Antibody variants against a myoglobin

An isoleucine near the C terminus, wedged in the sequence between an aspartate and a phenylalanine, marked the site addressed on myoglobin from the fish family Polypteridae. The binder was an antibody Fv. All structures and binding effects described here were computed, not measured.

Target sequence: MAMSEGEWNVVLKAWAHVESDPAGIGQAVLLRLFADHKETLSSFPKFKNLSPAELQSSGDVRAHGLIVVNKLTEVFKKKGEHANSLKPLAESHSKKHKIPIQYFEMISDVIVKVMAEKIADFGADGQAAVRKALKVFTTDIGIFYES

Starting design: VH: QVQLQQSGADLVRPGASVKLSCTASGFTITSFIMHWVKQRPEQGLEWIGRILPYYGDAKYAPKFQDKATLTADTSSNTAYLQLSSLTSEDTAVYYCGRRSSFDSWGQGTTLTVSS VL: DIVMTQSQKLMSTSVGDRVSITCKASQIGYIVVAWYQQKPGQSPKPLIYLDSDRYTGVPDRFTGSGSGTDFTLTINNVQSDDLADYFCLQIGQKHLTFGAGTKLELK

Modelled complex:
Amino acid sequence: MAMSEGEWNVVLKAWAHVESDPAGIGQAVLLRLFADHKETLSSFPKFKNLSPAELQSSGDVRAHGLIVVNKLTEVFKKKGEHANSLKPLAESHSKKHKIPIQYFEMISDVIVKVMAEKIADFGADGQAAVRKALKVFTTDIGIFYES
Amino acid sequence: QVQLQQSGADLVRPGASVKLSCTASGFTITSFIMHWVKQRPEQGLEWIGRILPYYGDAKYAPKFQDKATLTADTSSNTAYLQLSSLTSEDTAVYYCGRRSSFDSWGQGTTLTVSS
Amino acid sequence: DIVMTQSQKLMSTSVGDRVSITCKASQIGYIVVAWYQQKPGQSPKPLIYLDSDRYTGVPDRFTGSGSGTDFTLTINNVQSDDLADYFCLQIGQKHLTFGAGTKLELK
């Protein structure tokens, strides 16, 4: 198995902190993504012409961040048994939103960084488990992407 | 315990069709992507295709587009590989696997196509 | 499609040696590699997932490394039980592609 039951338990314990403020964490993730990887803004038409100050106060950024967190929450609670979520997510991300698969690696890194900043006692083991869970998901969804 | 049990060895004539089975225990196939591969000693492992049993959605490597059909029966927790218009080139061991990482493999089914 | 090349088809070694088996992708891209061991008459056994993560029960003398287009499976302190065929698999793309394999045998 790619991940053990114990590793999923570590992920879900850490992710419970995200679930306590999914819109706030989601907003922080998107803002950090745009700050660390400015090129990603071109894939978000609603956001690409906003200043940093306008992004920081944007209700649309917060609403989109909530959507991202809620989708990941659904996926993680399936503990790797997430095949029935893959096709609609791949279609929305590759066709509708035209988001390159490489952005999944960027946002994965940002998610772990934001969690490390906001969650006390989120140490190296928790960070590794969450990174692994995100990589399992990204690898499983990658077979739907066109090159 | 996760396990993939494949159908037994088969001997078939050229021009026939065959349907190979892969029954899962310890998990539900609708929660995973299922894959099929072909192995011959000189050709190594070749990916045939994958199916999403939840959707019934299959995709194939170009080489197998007109040779293979992937299906699944969710009530029996079984994935199937059908091979048509058999030739001696289809003589091989066939494996099913779970996920793109093949974290679980079936034991293999030996198919012999002989005149 | 991405071709995965294992340049050495056969490697001769001795018990206790360190061997490195390479796997090279034909192009740059999102490439994730897994490694498998196969003995005669058996199905492949998973060794490494996600370039470097060992499956449960795989001895720590097996290590996966690499990134980009160049990936390596290293076996430290080779045991007689490690004599087998070894394959890489690329799983980051819509079509899965296997290396042709490397056979590890005794000198």
């Amino acid at each position: 198995m790619a991940m053990s039951e114990g590793e999923w338990n570590v992920v879900l314990k850490a992710w419970a902190h995200v679930e306590s403020d999914p819109a706030g964490i989601g907003q922080a993730v998107l803002l950090r993504l745009f700050a660390d990887h400015k090129e990603t803004l071109s894939s978000f038409p609603k956001f690409k012409n906003l200043s940093p100050a306008e992004l920081q106060s944007s209700g649309d950024v917060r609403a989109h961040g909530l959507i991202v967190v809620n989708k990941l929450t659904e996926v993680f609670k399936k503990k790797g048994e997430h095949a029935n979520s893959l096709k609609p997510l791949a279609e929305s991300h590759s066709k509708k939103h035209k988001i390159p698969i490489q952005y999944f690696e960027m946002i994965s890194d940002v998610i772990v960084k934001v969690m490390a900043e906001k969650i006390a006692d989120f140490g190296a083991d928790g960070q590794a488990a969450v990174r692994k869970a995100l990589k399992v998901f990204t690898t499983d969804i990658g077979i739907f992407y066109e090159s | 315990q996760v396990q993939l049990q494949q159908s037994g060895a088969d001997l078939v004539r050229p021009g026939a069709s065959v349907k190979l089975s892969c029954t899962a225990s310890g998990f539900t196939i609708t929660s995973f992507i299922m894959h099929w591969v072909k192995q011959r000693p000189e050709q190594g492992l070749e990916w045939i295709g994958r199916i999403l049993p939840y959707y019934g959605d299959a995709k194939y490597a170009p080489k197998f587009q007109d040779k293979a059909t992937l299906t699944a029966d969710t009530s029996s927790n079984t994935a199937y590989l059908q091979l048509s218009s058999l030739t001696s080139e289809d003589t091989a061991v066939y494996y099913c696997g779970r996920r793109s990482s093949f974290d679980s493999w079936g034991q293999g089914t030996t198919l012999t196509v002989s005149s | 499609d991405i071709v995965m090349t294992q340049s050495q088809k056969l490697m001769s070694t001795s018990v206790g040696d360190r061997v490195s088996i390479t796997c090279k992708a034909s192009q740059i891209g999102y490439i994730v590699v897994a490694w498998y061991q196969q003995k005669p008459g058996q199905s492949p056994k998973p060794l490494i997932y996600l370039d470097s993560d060992r499956y449960t029960g795989v001895p720590d003398r097996f290590t996966g490394s690499g990134s980009g287009t160049d990936f390596t499976l290293t076996i430290n302190n080779v045991q007689s039980d490690d004599l087998a065929d070894y394959f890489c698999l690329q799983i980051g793309q819509k079509h899965l592609t296997f290396g042709a394999g490397t056979k590890l045998e005794l000198k």

Binder residues carry H: or L: for the heavy or light chain, and target residues have no prefix. Numbering is sequential along each chain. At the start, the heavy chain covered Ile143, Phe144 and the stretch from Gly80 to Pro88, while the light chain reached Ile101, Lys135, Thr139 and Glu146.

1. The first mutant combined H:Y54E, H:R99Y and H:D103E. H:Tyr54 had rested on Asn84, H:Arg99 in CDR-H3 had bonded to Asp140 and the Gly80 backbone, and H:Asp103 had grazed Met1 and Ala2. The prediction: probably a worse binder than the start. No reliable pose emerged, so loss of the arginine's salt bridge was only one possible cause.

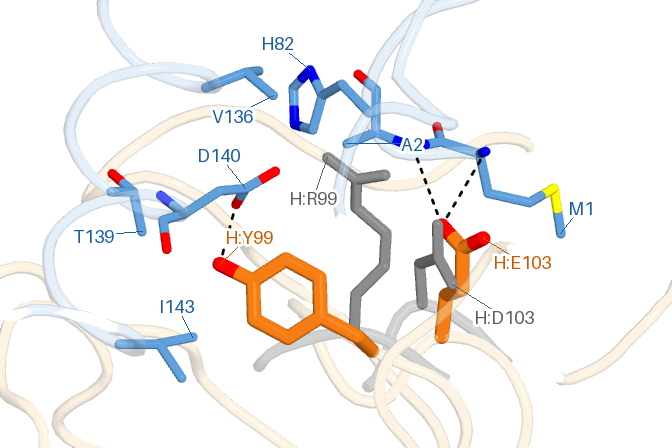
H:R99Y and H:D103E near Met1, Ala2 and Asp140, with old side chains gray, new ones orange and target residues blue. In every panel, a dashed line is a polar contact in that particular model; a bond that most other predictions lack is treated as absent in the text.

2. H:D57Q and H:S100I altered a CDR-H2 aspartate paired with Lys87 and a CDR-H3 serine that brushed Ile143. Relative to the start, they made the predicted interaction weaker. The complex could not be placed with confidence; removing the charge or crowding Ile143 might each have contributed.

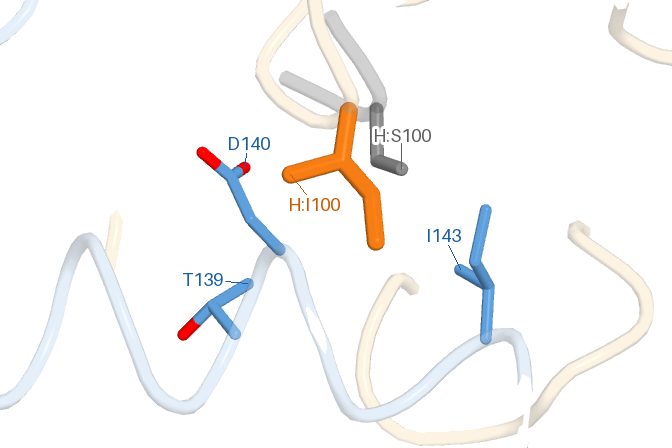
H:S100I laid onto the earlier design's pose, beside Thr139, Asp140 and Ile143.

3. H:S31K replaced a CDR-H1 serine that lay against Glu81 and shared a backbone hydrogen bond with Ala83. Incorporating it was predicted to boost affinity greatly, and this mutant became the best design so far. The lysine kept the packing and added a salt bridge to Glu81, while L:Val32 gained contact with Thr139. A long, positive side chain probably suited this acidic loop residue.

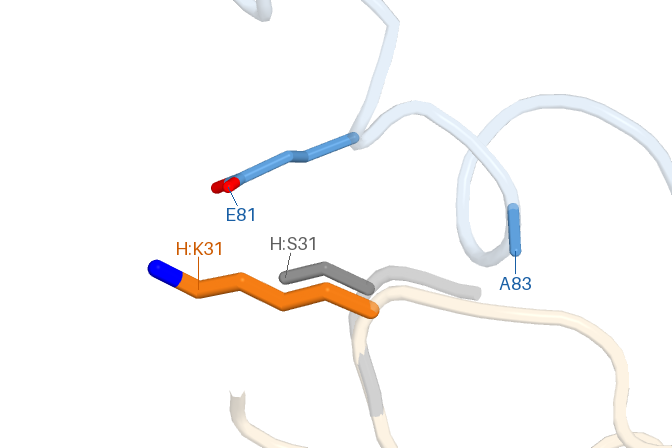
H:S31K with Glu81 and Ala83.

4. H:D103M came with L:L50D, changing the aspartate near the target's N terminus and a CDR-L2 leucine lying along Lys135. Here the edits sharply lowered computed binding and left no trustworthy pose. An aspartate near a lysine might have seemed attractive, but it also adjoined the acidic L:Asp51. Neither edit could be blamed separately.

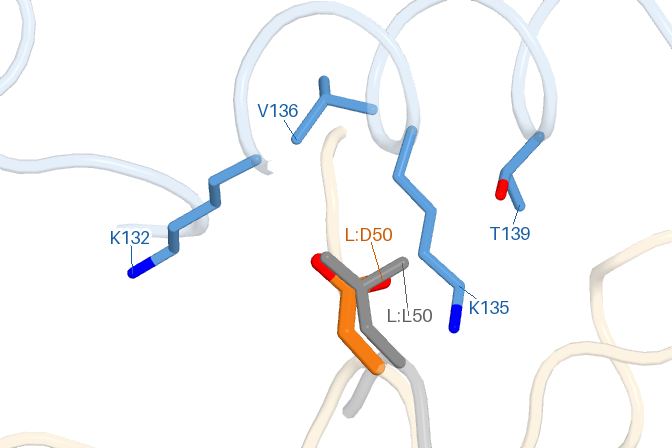
L:L50D laid onto the earlier design's pose, with Lys132, Lys135, Val136 and Thr139.

5. H:S100G and L:G92E changed two small residues that skimmed Ile143, the glycine also lying near Thr139 and Gly142. The mutant was expected to bind more weakly than the best design so far. L:Glu92 hydrogen-bonded to Thr139 and H:His35 met Ile143, but H:Ile33 lost Ile143, L:Tyr30 lost Thr138 and L:Val32 lost Thr139. The disturbed packing apparently outweighed the gains.

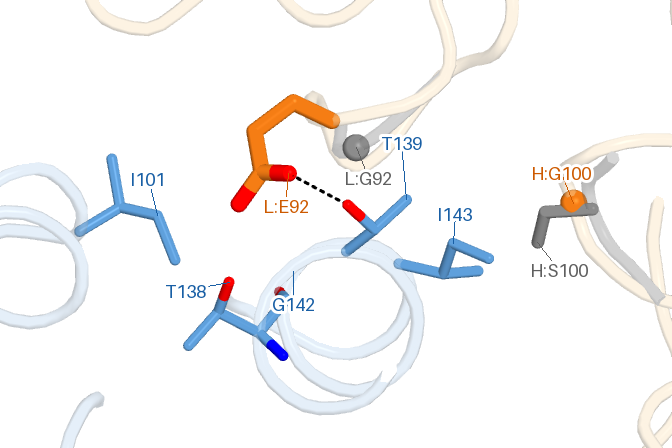
L:G92E and H:S100G around Thr139, Gly142 and Ile143.

6. L:Y30D and L:L96S replaced a CDR-L1 tyrosine spanning Ile101, Glu105 and Thr138, and a CDR-L3 leucine at the edge of Ile143. The computed verdict: probably a much worse binder. The pose was uncertain, although exchanging a broad ring for an acid near Glu105 could plausibly have cost packing and added repulsion.

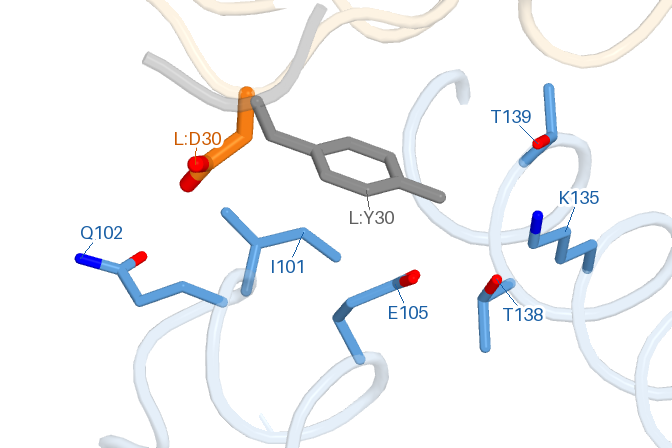
L:Y30D with Ile101, Glu105 and Thr138.

7. L:L50G and L:K94S shortened the leucine on Lys135 and a CDR-L3 lysine that touched Ile143 and paired with Glu146. Relative to the best design so far, the modelled interaction was about the same, and the edits were not kept. L:Ser94 still touched Glu146 without a salt bridge, and L:Gly50 scarcely reached Lys135. A new bridge from L:Asp53 to Lys135 may have helped offset the losses.

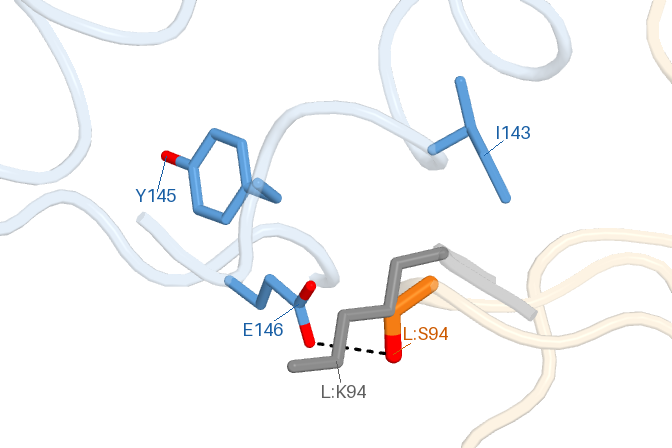
L:K94S beside Ile143, Tyr145 and Glu146.

8. H:Y55R replaced a CDR-H2 tyrosine that lay across Asn84, Lys87 and Pro88 and hydrogen-bonded to the Asn84 backbone. Incorporating it was predicted to reduce affinity severely. The arginine found no stable partner, and H:Ile33 slipped off Ile143. This helix surface probably needed the flat ring, and a positive charge was likely unwelcome beside Lys87.

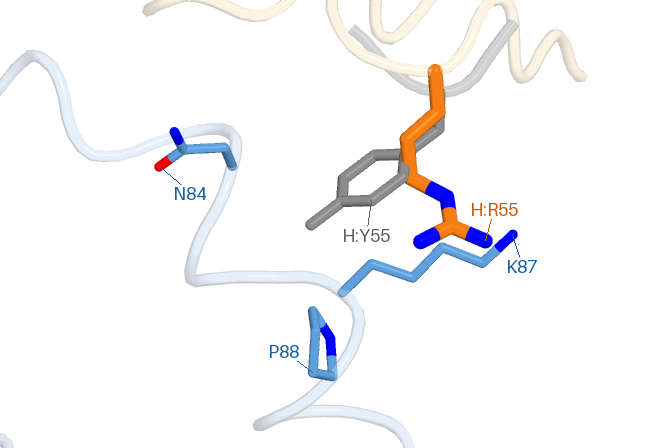
H:Y55R with Asn84, Lys87 and Pro88.

9. This mutant joined H:F32Y and H:I33V in CDR-H1 with L:Q93Y in CDR-L3. The phenylalanine had contacted Glu81, the isoleucine had contacted Ile143, and the glutamine had grazed Gly142 and Ile143. Here the edits raised predicted binding, and all three were carried forward. H:Tyr32 added a hydrogen bond to Glu81, H:Val33 settled on Phe144, and L:Tyr93 reached Ile101 and Tyr145. Hydrogen bonds also formed from L:Tyr30 to Thr138 and from L:Lys94 to Gly142, while L:Tyr49 lost its bonds to Ala2 and Lys132. The added hydroxyl at Glu81 may have helped, but no edit was isolated.

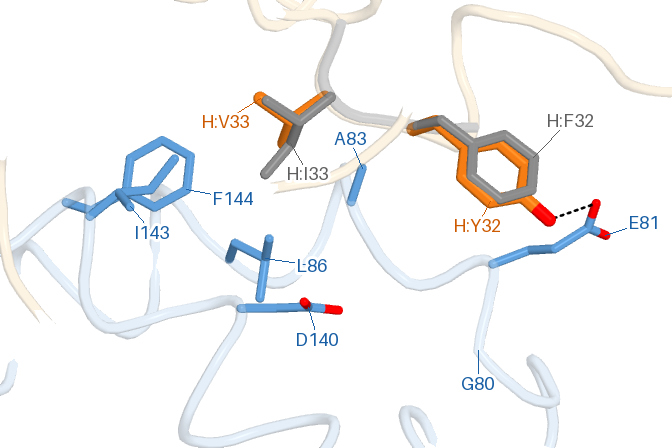
H:I33V and H:F32Y near Glu81, Ile143 and Phe144.

10. H:D57W put tryptophan in place of the aspartate paired with Lys87. The mutant was expected to show weaker binding than the best design so far. The ring still leaned on Lys87, but the salt bridge was gone, and L:Tyr55 lost Met1. Together with the glutamine in mutant 2, this suggested that charge mattered more here than bulk.

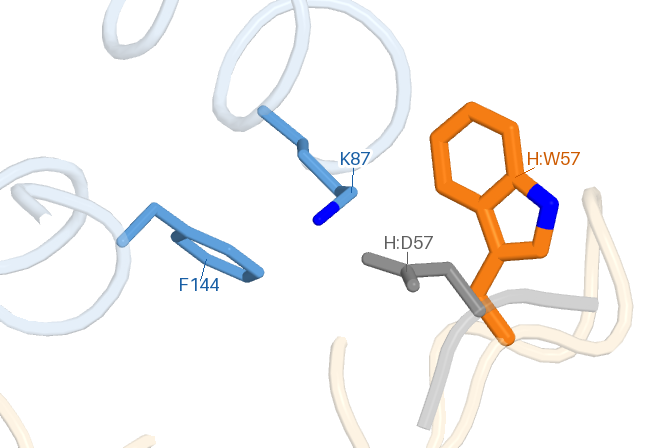
H:D57W with Lys87 and Phe144.

11. H:V33A trimmed the valine resting on Phe144. The prediction: probably a worse binder. Alanine still reached Phe144, but H:Leu52 lost Ala83. Removing two methyl groups probably left this hydrophobic cluster less well filled.

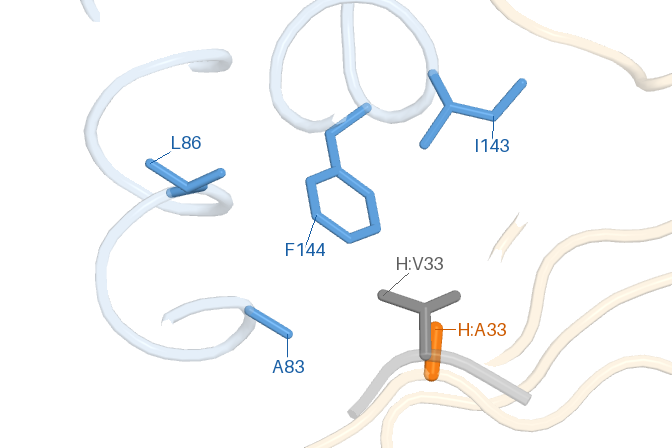
H:V33A among Ala83, Leu86, Ile143 and Phe144.

12. H:H35D, H:D103T and L:D53Y changed residues in only glancing contact with Ile143, Met1 and Lys132, respectively. Relative to the best design so far, they made the computed interaction far weaker. With no dependable pose, the contacts did not explain the result, though burying an acid near Ile143 could have been costly.

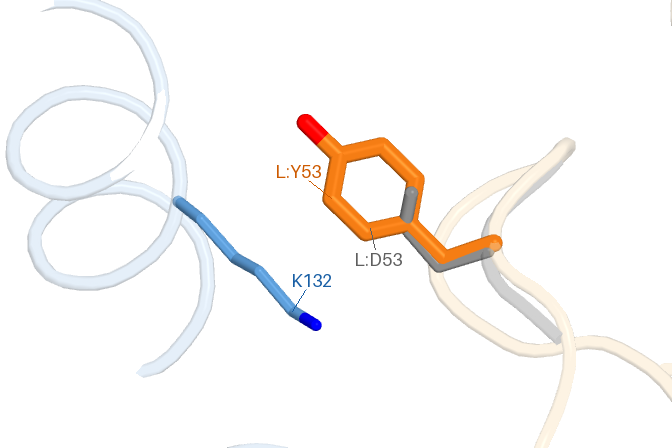
L:D53Y laid onto the earlier design's pose, beside Lys132.

13. H:R50H, L:D51S and L:L96Y replaced an arginine lying on Phe144, the CDR-L2 aspartate paired with Lys135, and the leucine bordering Ile143. Incorporating them was predicted to reduce affinity greatly. H:His50 touched Ile143 and Phe144, L:Tyr96 met Ile143, and H:Lys59 bonded to that residue's backbone, but L:Ser51 held no lasting contact. The lost salt bridge was a plausible cause, though the new rings may also have fitted poorly.

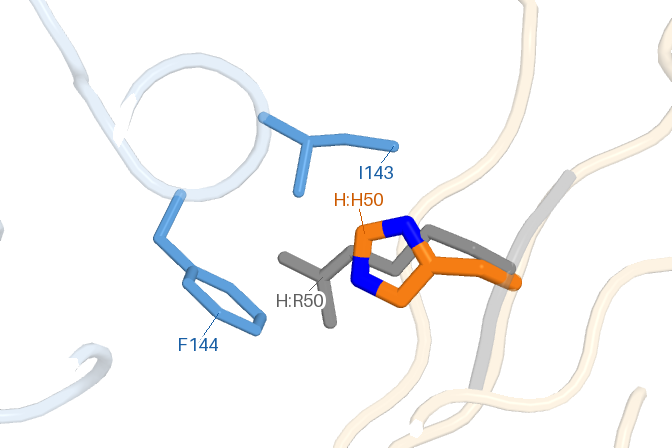
H:R50H with Ile143 and Phe144.

14. H:L52I exchanged a CDR-H2 leucine, nestled among Ala83, Lys87 and Phe144, for its isomer. Here the edit steeply lowered modelled binding. Isoleucine kept Lys87 and Phe144 but missed Ala83. Branching closer to the backbone probably spoiled the fit, although so modest a change in contacts hardly explained the size of the drop.

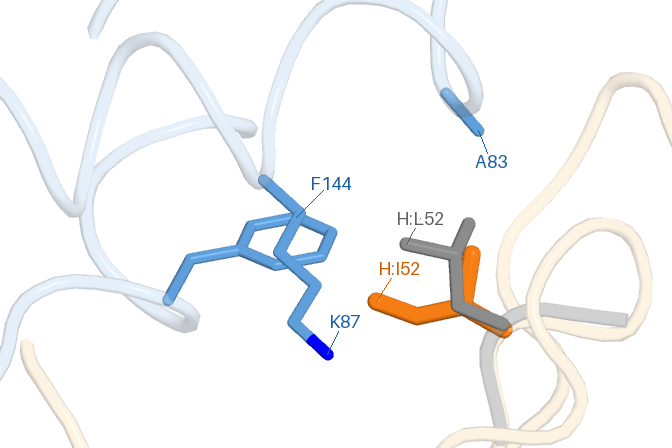
H:L52I with Ala83, Lys87 and Phe144.

15. L:Y49W enlarged a framework tyrosine on Ala2, while L:Y93Q restored glutamine where tyrosine had touched Ile101 and Tyr145. The mutant was expected to bind more strongly than the best design so far, and both edits were kept. L:Trp49 spanned Ala2 and Val136, and H:His35 gained Ile143. L:Gln93 only brushed Gly142 and Ile143, and H:Arg99 lost its bond to Gly80. The larger ring's hydrophobic reach may have driven the gain, but the reversion could also have contributed.

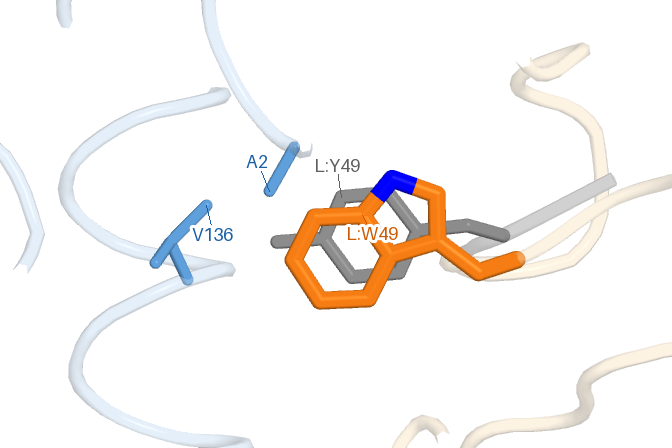
L:Y49W with Ala2 and Val136.

Mutant 15 was the best design overall, predicted to bind far better than the start. It carried H:S31K, H:F32Y, H:I33V and L:Y49W.

Final design: VH: QVQLQQSGADLVRPGASVKLSCTASGFTITKYVMHWVKQRPEQGLEWIGRILPYYGDAKYAPKFQDKATLTADTSSNTAYLQLSSLTSEDTAVYYCGRRSSFDSWGQGTTLTVSS VL: DIVMTQSQKLMSTSVGDRVSITCKASQIGYIVVAWYQQKPGQSPKPLIWLDSDRYTGVPDRFTGSGSGTDFTLTINNVQSDDLADYFCLQIGQKHLTFGAGTKLELK

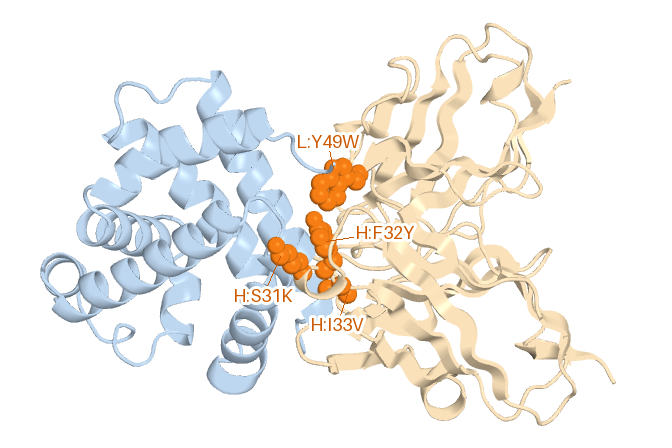
The whole final complex, with the target pale blue, the binder pale orange and side chains that differ from the start as orange spheres.

The predictions favored a closely fitted hydrophobic centre. Phe144 was best served by leucine rather than isoleucine at H:52 and valine rather than alanine at H:33, while H:His35, H:Trp47, H:Arg50 and L:Leu96 surrounded Ile143. Farther out they favored aromatic rings: clearly tyrosine at H:55 against Asn84 and Lys87 and, on evidence from combined edits only, tyrosines at H:32 and L:30 and tryptophan at L:49.

They also favored complementary charges, most clearly lysine at H:31 for Glu81. Aspartate at H:57 was preferred beside Lys87, although the final model showed only packing there. H:Arg99 with Asp140 and L:Asp51 with Lys135 looked worth keeping, though neither was tested alone, whereas L:Leu50 and L:Lys94 could be shortened together with little predicted effect. The changes to avoid were replacing contact tyrosines with charged residues, shrinking or rebranching the aliphatic side chains on Phe144, and giving up established packing or charge pairs merely to add a contact.